We begin with an antibody Fv, a paired heavy and light variable domain, set against a DUF3253 domain-containing protein from Methylovirgula sp. 4M-Z18.

Target sequence: MDDILIAMCADVGAEKTIDPIAAAKAAGEARGGDELAWRSLLTEVRQTAVGLARQGKLVIYRKGKPADPDDFRGVYRIGLPRSE

Starting design: VH: DVQLQESGPSLVKPSQTLSLTCSVTGDSITNSVWSWIRKFPGNRLEYMGYVIGEGTAVYNPSLKSRISITRDTSKNQYYLDLNSVTTEDTATYYCANIGKGYWGQGTLVTVSA VL: DIVLTQSPATLSVTPGNSVSLSCRASQSVSSYLHWYQQKSHESPRLLIKATSQRLSGIPSRFSGSGSGTDFTLSINSVETEDFGMYFCQQLYNFPYTFGGGTKLEIK

This is the structural model for those sequences.
């Protein structure tokens, strides 16, 4: 899971973010699942994104702004850390 | 019917780049996951990497940035480039779609001076 | 990397008898384990995906079971065309590693 999230974020670049649903679909396909397999992966995507954000490798974004990986709810996106 | 066919050189000199093509017929490479896998002498299989429908590639860390997997959707082909090869890269190379169970016939690549 | 250990390395069987092939993972792979058959000079053939899901066209004498770290491929009433190499592969964590294989041969 880590590798596909990092690769997808790198492909869109630091100025863009990815949708967790798109990440779950890509991971499901990589594991050989059917078209609906991604739905069961949404929790794993979230947990992986949180873990990578705690390590500083990725960032959880809400409404275009970085969110606390330990305290966020609702719709989110995933991206690379940005230079300030 | 879906068919995958590897093509490229069977002999590569050390320090050169090994370049292979996978030609896919009967399915579009813009969907699903398309992989390169190799089998060493002695029956050891290694998953080298894959490319997904939108073009994102994921590589085995053991290949240490020597690997590139790319695609050409207009030709329905995807590619393997392996840089700076040594005799340890001698193997049978397969292109595959693991989830659908599609494999090419494999191509033996020998790395020798 | 997740290591898959297959046992036995070689399994000799008389046609008509049943066998079980083992694949053990160094850490849990949930249910993301595939089984392949490979005969001499052929490509791997996917038999079972996701532990127990037999692919279309695979004879019903092949079945898979297990979870987590311990997985089994069973072949009921082995036929002469079943002899060859069998590999397991995990698809839980990249790189999606393979086991070392079990050779099924005629006794």
């Amino acid at each position: 899971m880590d590798d596909i999230l990092i690769a997808m974020c790198a492909d869109v670049g630091a100025e863009k973010t990815i949708d967790p649903i798109a990440a779950a679909k890509a991971a499901g396909e990589a594991r050989g699942g059917d078209e609906l397999a991604w739905r069961s992966l949404l929790t794993e995507v979230r947990q992986t994104a949180v873990g990578l954000a705690r390590q500083g490798k990725l960032v959880i974004y809400r409404k275009g702004k970085p969110a606390d990986p330990d305290d966020f709810r609702g719709v989110y996106r995933i991206g690379l850390p940005r230079s300030e | 019917d879906v068919q995958l066919q590897e093509s490229g050189p069977s002999l590569v000199k050390p320090s050169q780049t090994l370049s292979l093509t996978c030609s896919v017929t009967g399915d579009s490479i813009t969907n699903s996951v398309w992989s390169w896998i190799r089998k060493f002498p002695g029956n050891r299989l290694e998953y080298m990497g894959y490319v997904i429908g939108e073009g994102t590639a994921v590589y085995n860390p053991s290949l240490k940035s020597r690997i590139s997997i790319t695609r050409d959707t207009s030709k329905n082909q995807y590619y393997l480039d392996l840089n700076s090869v040594t005799t340890e890269d001698t193997a049978t190379y397969y292109c595959a779609n693991i989830g659908k169970g599609y494999w090419g016939q494999g191509t033996l690549v020998t790395v020798s001076a | 990397d997740i290591v898959l250990t297959q046992s036995p390395a070689t399994l000799s069987v008389t046609p008509g008898n049943s066998v079980s092939l083992s694949c053990r993972a160094s850490q849990s792979v949930s249910s993301y384990l595939h089984w392949y058959q490979q005969k001499s000079h052929e490509s791997p053939r996917l038999l079972i995906k996701a532990t127990s899901q037999r692919l279309s066209g695979i004879p019903s004498r092949f079945s898979g079971s297990g979870s987590g770290t311990d997985f089994t491929l069973s072949i009921n009433s082995v036929e002469t065309e079943d002899f060859g190499m069998y590999f397991c592969q995990q698809l839980y964590n990249f790189p999606y590693t393979f086991g070392g294989g079990t050779k099924l041969e005629i006794k």

Every structure and outcome here is computed, and none rests on a binding measurement. Antibody residues carry H: or L: and are numbered sequentially along each chain. Target residues have no prefix.

The Fv spans two helical patches. On the first, H:T56 lies against A7, M8 and D11, H:V58 against D3 and I4, H:I52 against I4, and L:F94 against D3. On the second, H:V33 covers E29 and A30, L:Y96 meets A30, and L:Y32, L:L91 and L:Y92 gather around R31. H:Y50 bridges I4 and A30, while the framework residue L:K49 hydrogen-bonds to the backbone of G32 in the adjoining loop.

Each round mutates the best design so far, which we call the parent sequence.

## Round 1: H:T56

We start in CDR-H2 with H:T56→F. The threonine rests on A7, M8 and D11 and hydrogen-bonds to D11. The mutation is predicted to destabilize the complex. Phenylalanine reaches the same residues but has no hydroxyl to offer the aspartate, a likely cost. H:Y50 and H:I52 also lose their packing.

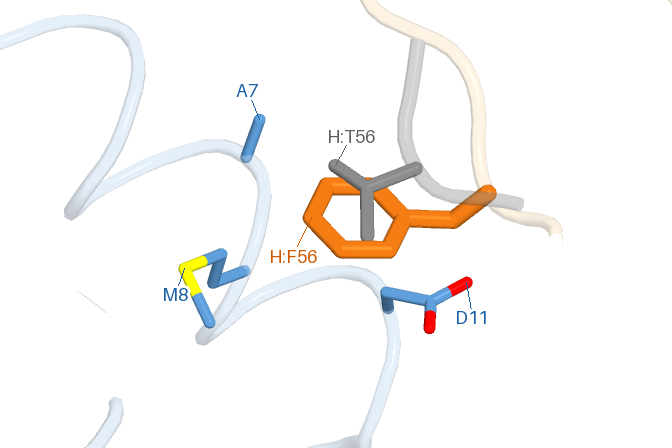
H:T56→F beside A7, M8 and D11, with the old side chain gray, the new one orange and target residues blue. Throughout, dashed lines are the polar contacts of just the one model drawn; the text goes by what most predictions agree on, which may be fewer bonds.

## Round 2: H:T56 and L:L91

Next comes H:T56→Y/L:L91→Y, replacing the partner of D11 and a CDR-L3 leucine that lies against R31 and bonds to it through the backbone. This is a much poorer predicted binder, with no reliable placement on the target. Either ring might crowd its site, and we cannot separate the two.

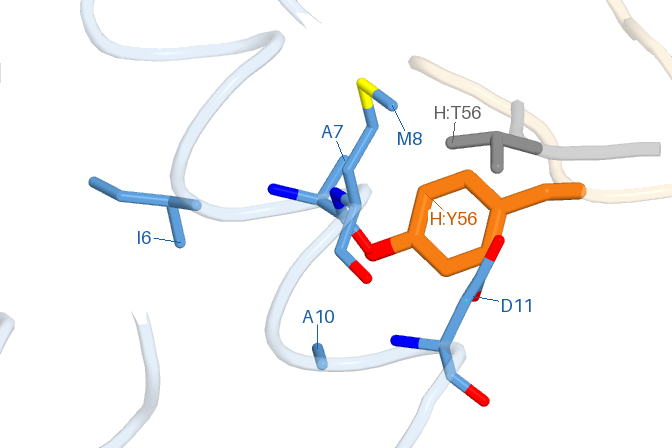
H:T56→Y laid onto the earlier design's pose, near A7, M8 and D11.

## Round 3: H:G99 and L:Y32

H:G99→Q/L:Y32→Q changes a CDR-H3 glycine that grazes G32 and a CDR-L1 tyrosine that rests on R31. The pair is predicted to destabilize the complex severely, and the pose becomes uncertain. Added bulk near the target's loop or the loss of the ring beside R31 could be responsible.

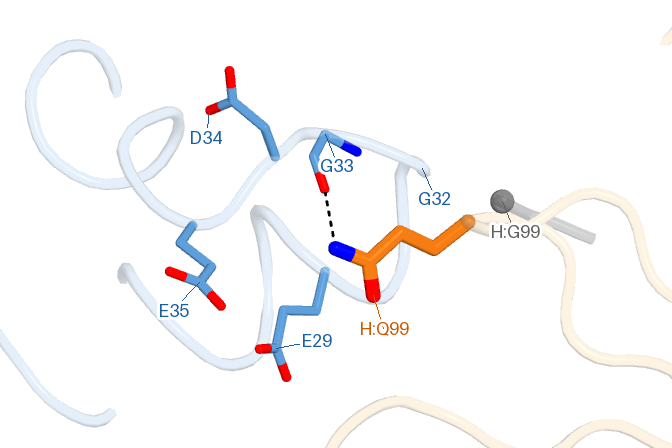
H:G99→Q near E29, G32 and G33.

## Round 4: H:G99 and L:Y32

At those same contacts with G32 and R31, we now have H:G99→L/L:Y32→F. Again we get a far poorer predicted binder without a dependable pose. Since the ring survives this time, suspicion leans toward bulk at H:99, although the missing hydroxyl may matter too.

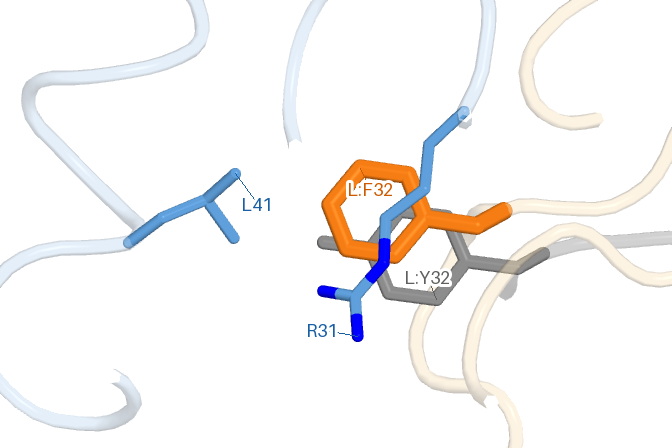
L:Y32→F near R31 and L41.

## Round 5: H:A57

H:A57→N alters a CDR-H2 residue that only brushes A7. Predicted stability is essentially unchanged, and we keep the parent sequence. Asparagine is just as marginal a contact, suggesting that this position contributes little. H:Y50 slips off I4 at no evident cost.

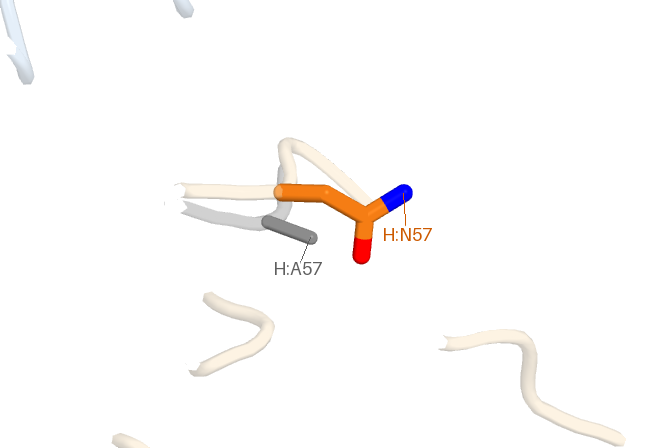
H:A57→N, with no target residue close enough to be drawn.

## Round 6: H:T56

H:T56→K puts a positive charge where threonine touches A7 and M8 and bonds to D11. The result is a poorer predicted binder. Lysine lies along A7 and D11 without forming a salt bridge, and it loses both M8 and the hydrogen bond. H:Y50 and H:I52 lose packing as well. Opposite charge apparently cannot replace a short, well-placed hydroxyl.

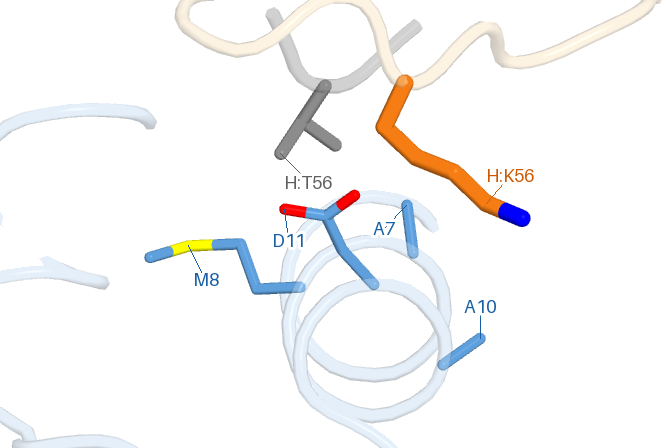
H:T56→K beside A7, M8 and D11.

## Round 7: L:F94

In CDR-L3, L:F94→G removes the ring that lies against D3. This is predicted to stabilize the complex, and it becomes the parent sequence. Glycine hardly reaches D3, but neighboring L:N93 gains a hydrogen bond to the backbone of M1. Perhaps the loop settles better without a hydrophobic ring against a carboxylate. H:Y50 and H:I52 lose the same packing as in rounds 1 and 6, so that loss alone probably does not explain those outcomes.

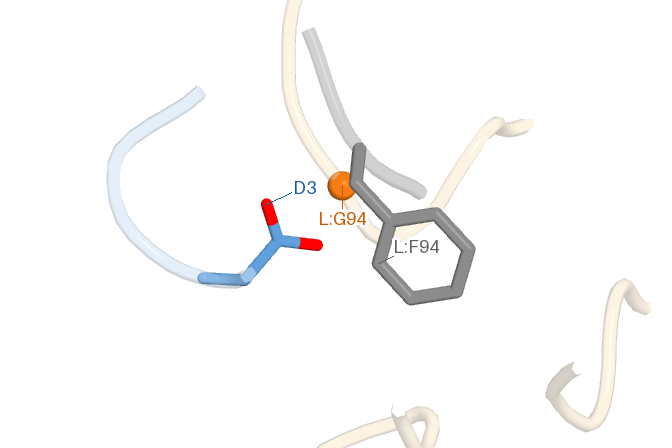
L:F94→G beside D3.

## Round 8: H:G99 and L:Y32

Now consider H:G99→Y/L:Y32→Q. In the current parent sequence, the glycine skims E29 and G32, and the tyrosine both rests on R31 and hydrogen-bonds to it. The combination is predicted to destabilize the complex greatly, leaving no trustworthy pose. Crowding at H:99 remains plausible, but every large residue tried there has come with a change at L:32.

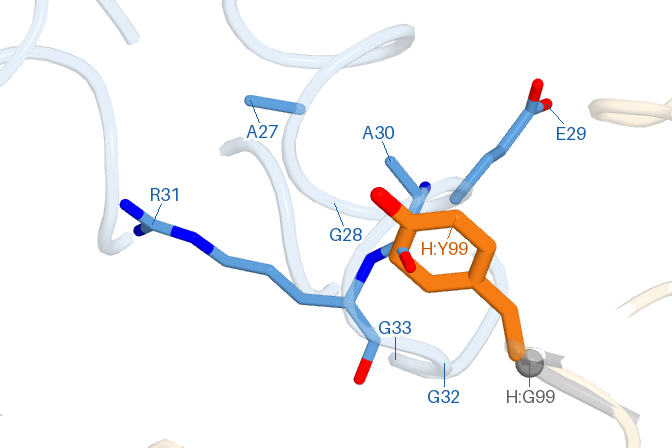
H:G99→Y laid onto the earlier design's pose, near E29, A30, R31 and G32.

## Round 9: H:V58

H:V58→K replaces a CDR-H2 valine that sits against D3. The variant is a far poorer predicted binder. Lysine touches D3 and A7 without a salt bridge. H:Y50 and L:Y96 gain hydrogen bonds to D3, and the H:S32 backbone gains one to E29. However, H:V33 leaves E29, and H:I52 and H:T56 leave M8. The long side chain seems to shift the interface, giving up packing that the new bonds do not repay.

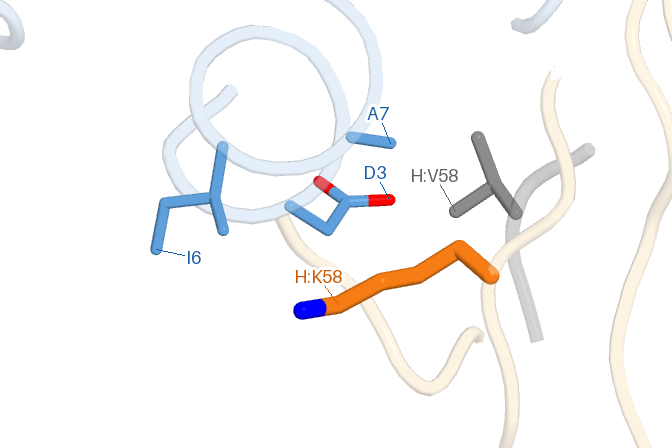
H:V58→K near D3, I6 and A7.

## Round 10: L:Y32

L:Y32→W changes, on its own, the tyrosine that lies against R31 and bonds to it. We obtain a better predicted binder and carry it forward. Tryptophan gives up that bond but covers both R31 and G33. L:H34 gains a hydrogen bond to the R31 backbone, and H:Y50 returns to I4 and A30. The broader ring probably suits the flat arginine group and the exposed glycine backbone nearby.

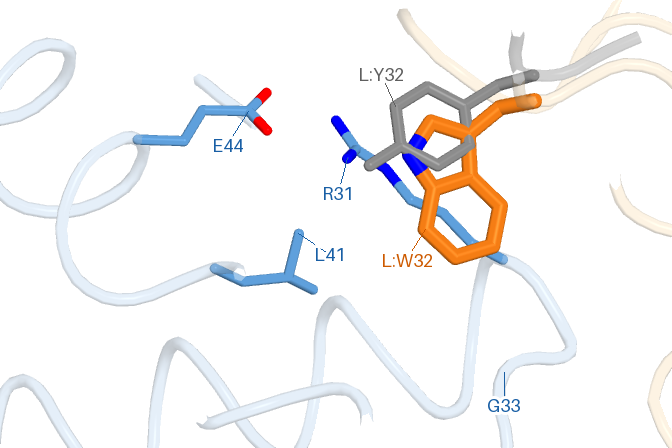
L:Y32→W near R31, G33, L41 and E44.

## Round 11: H:G99 and L:L55

H:G99→A/L:L55→M changes the glycine at the edge of G32 and a CDR-L2 leucine with no lasting target contact. Predicted stability stays about level, so neither is kept. Alanine settles against G32, H:S32 bonds to E29, and methionine makes no consistent contact. There appears to be room for a methyl group at H:99, with no evident reward.

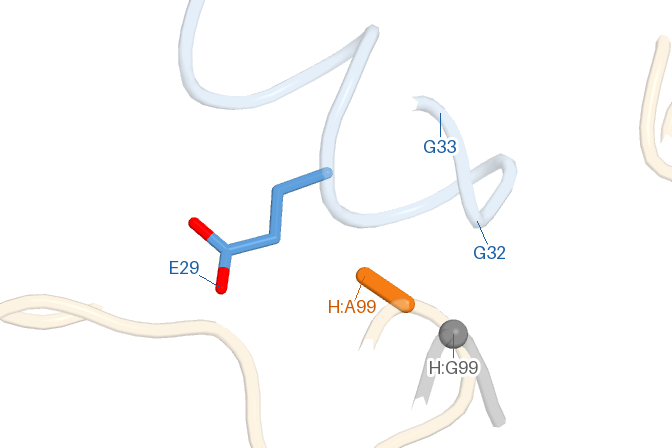
H:G99→A near E29, G32 and G33.

## Round 12: H:T56

H:T56→D puts an acid in place of the threonine that meets A7 and M8 and bonds to D11. This is predicted to destabilize the complex sharply, and no convincing pose emerges. The likely reason is repulsion from D11, added to the loss of the hydroxyl.

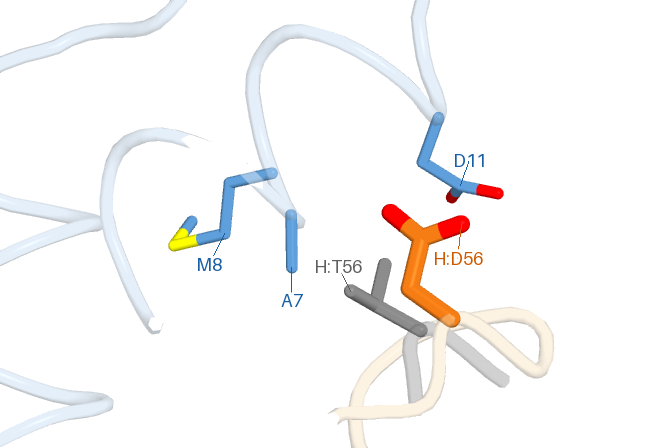
H:T56→D laid onto the earlier design's pose, beside A7, M8 and D11.

## Round 13: H:I52 and H:G99

With H:I52→L/H:G99→A, we change a CDR-H2 isoleucine now resting on M8 and the glycine that grazes G32. The variant is neither a better nor a poorer predicted binder, and the parent sequence stands. Leucine trades M8 for A26, which looks like an even hydrophobic exchange, and alanine again meets G32.

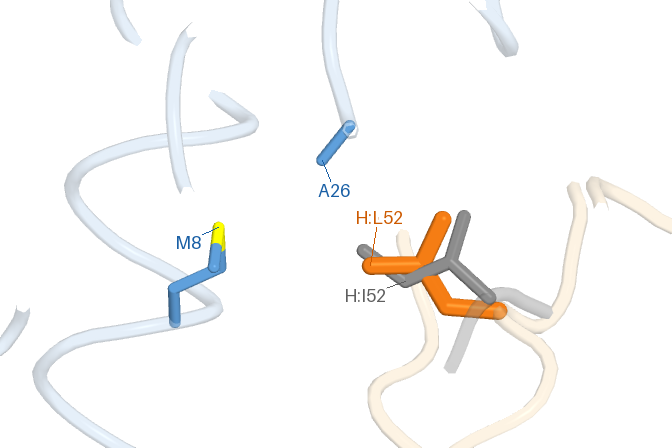
H:I52→L near M8 and A26.

## Round 14: H:S32 and L:Y96

H:S32→N/L:Y96→R alters a CDR-H1 serine in glancing contact with E29 and the CDR-L3 tyrosine over A30. Together they are predicted to destabilize the complex heavily. Asparagine still only skims E29, while arginine leaves A30 for a salt bridge with D3. Uncovering A30 may cost more than the charge pair returns, though neither mutation is tested alone.

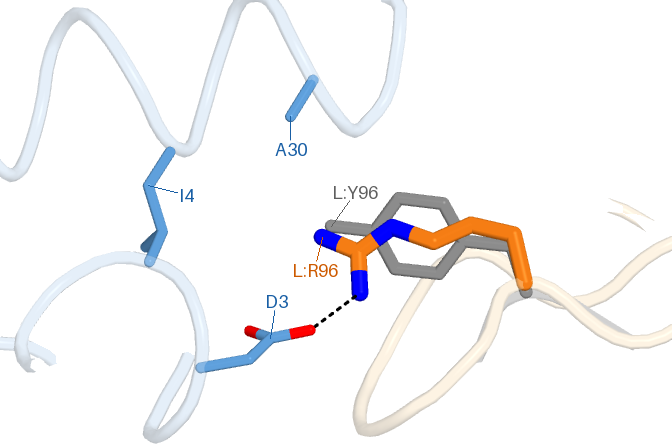
L:Y96→R near D3, I4 and A30.

## Round 15: H:I52 and L:Y92

H:I52→L/L:Y92→G replaces the isoleucine on M8 and a CDR-L3 tyrosine that leans on R31 and bonds to it through the backbone. The pair is predicted to stabilize the complex and becomes the parent sequence. Leucine spans M8 and A26, and glycine keeps the backbone bond. L:W32 now reaches L41, while H:Y50 loses I4. Removing the tyrosine may give the tryptophan room, but the credit belongs to the pair.

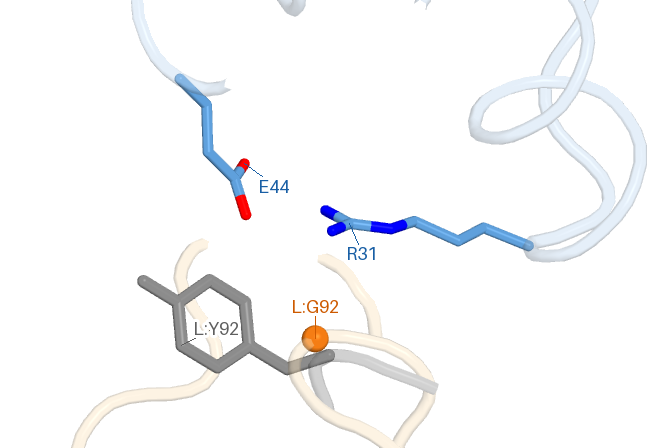
L:Y92→G near R31 and E44.

## Round 16: H:T56

H:T56→M offers a flexible, nonpolar side chain in place of the threonine on A7, M8 and D11. It yields a poorer predicted binder. Methionine keeps that packing but not the hydrogen bond to D11, while H:L52 loses M8 and H:V58 loses I4. Once more, packing alone seems insufficient here.

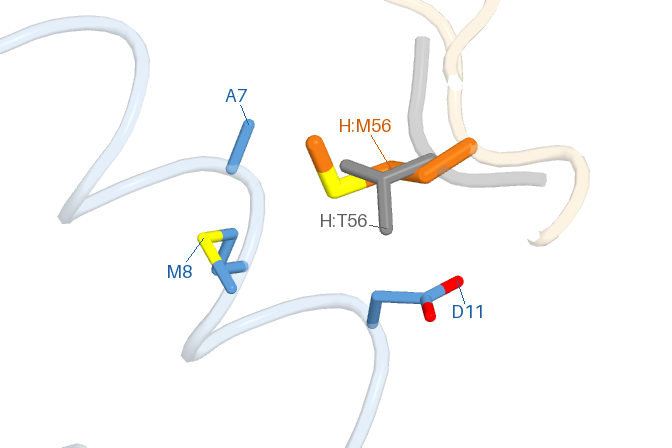
H:T56→M beside A7, M8 and D11.

## Round 17: L:L91 and L:Y96

L:L91→P/L:Y96→N changes the leucine that touches and bonds to R31, along with the tyrosine over A30. The prediction is that they destabilize the complex. Proline still touches R31 but loses the backbone bond, and asparagine has no stable contact. H:S32 gains a bond to E29, H:L52 reaches I4 and L:W32 reaches A37, apparently without offsetting those losses.

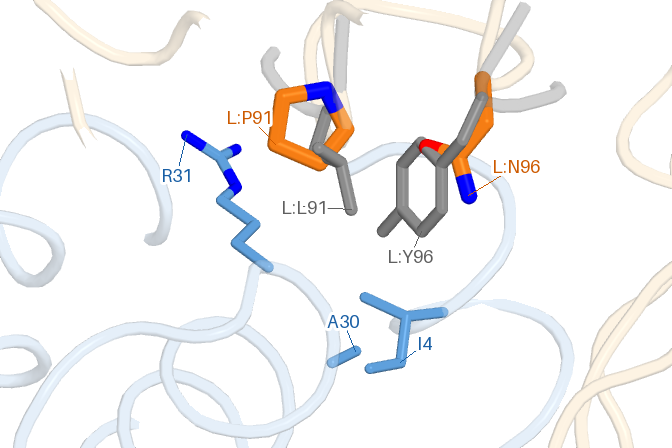
L:L91→P/L:Y96→N near I4, A30 and R31.

## The final design and what the predictions favor

The best design comes from round 15 and carries H:I52→L/L:Y32→W/L:Y92→G/L:F94→G. It is a far better predicted binder than the start, with a confidently modelled interface.

Final design: VH: DVQLQESGPSLVKPSQTLSLTCSVTGDSITNSVWSWIRKFPGNRLEYMGYVLGEGTAVYNPSLKSRISITRDTSKNQYYLDLNSVTTEDTATYYCANIGKGYWGQGTLVTVSA VL: DIVLTQSPATLSVTPGNSVSLSCRASQSVSSWLHWYQQKSHESPRLLIKATSQRLSGIPSRFSGSGSGTDFTLSINSVETEDFGMYFCQQLGNGPYTFGGGTKLEIK

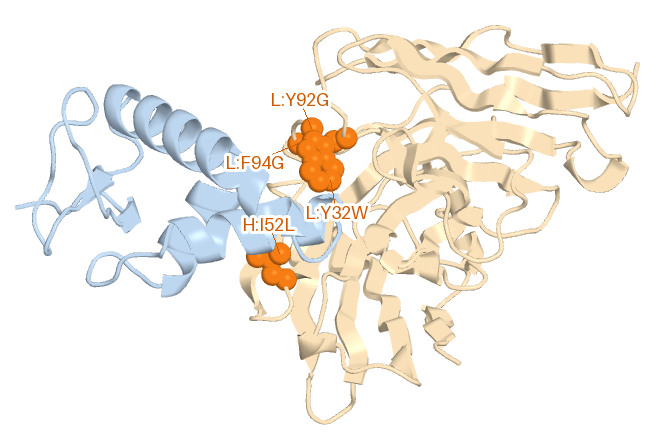
The whole final complex, with the target pale blue, the binder pale orange and side chains that differ from the start as orange spheres.

On the first helix, the predictions favor compact side chains: threonine at H:56 to bond with D11, valine at H:58 over D3 and I4, and leucine or isoleucine at H:52 near M8. H:E54 remains close to the like-charged D11, an untested possible liability.

Around A30, they favor keeping the cover provided by H:V33, H:Y50 and L:Y96. Around R31, they favor a broad aromatic at L:32, with hydrogen bonds from the backbones of L:91 and L:92. L:H34 and L:K49 bond to the target's backbone at R31 and G32. Glycine suits L:94 and, alongside H:L52, also L:92.

They disfavor replacing H:T56, especially with an acid, and, less certainly, anything larger than alanine at H:99. Nor do they reward simply placing positive charges near the target's aspartates: every such variant here is a poorer predicted binder.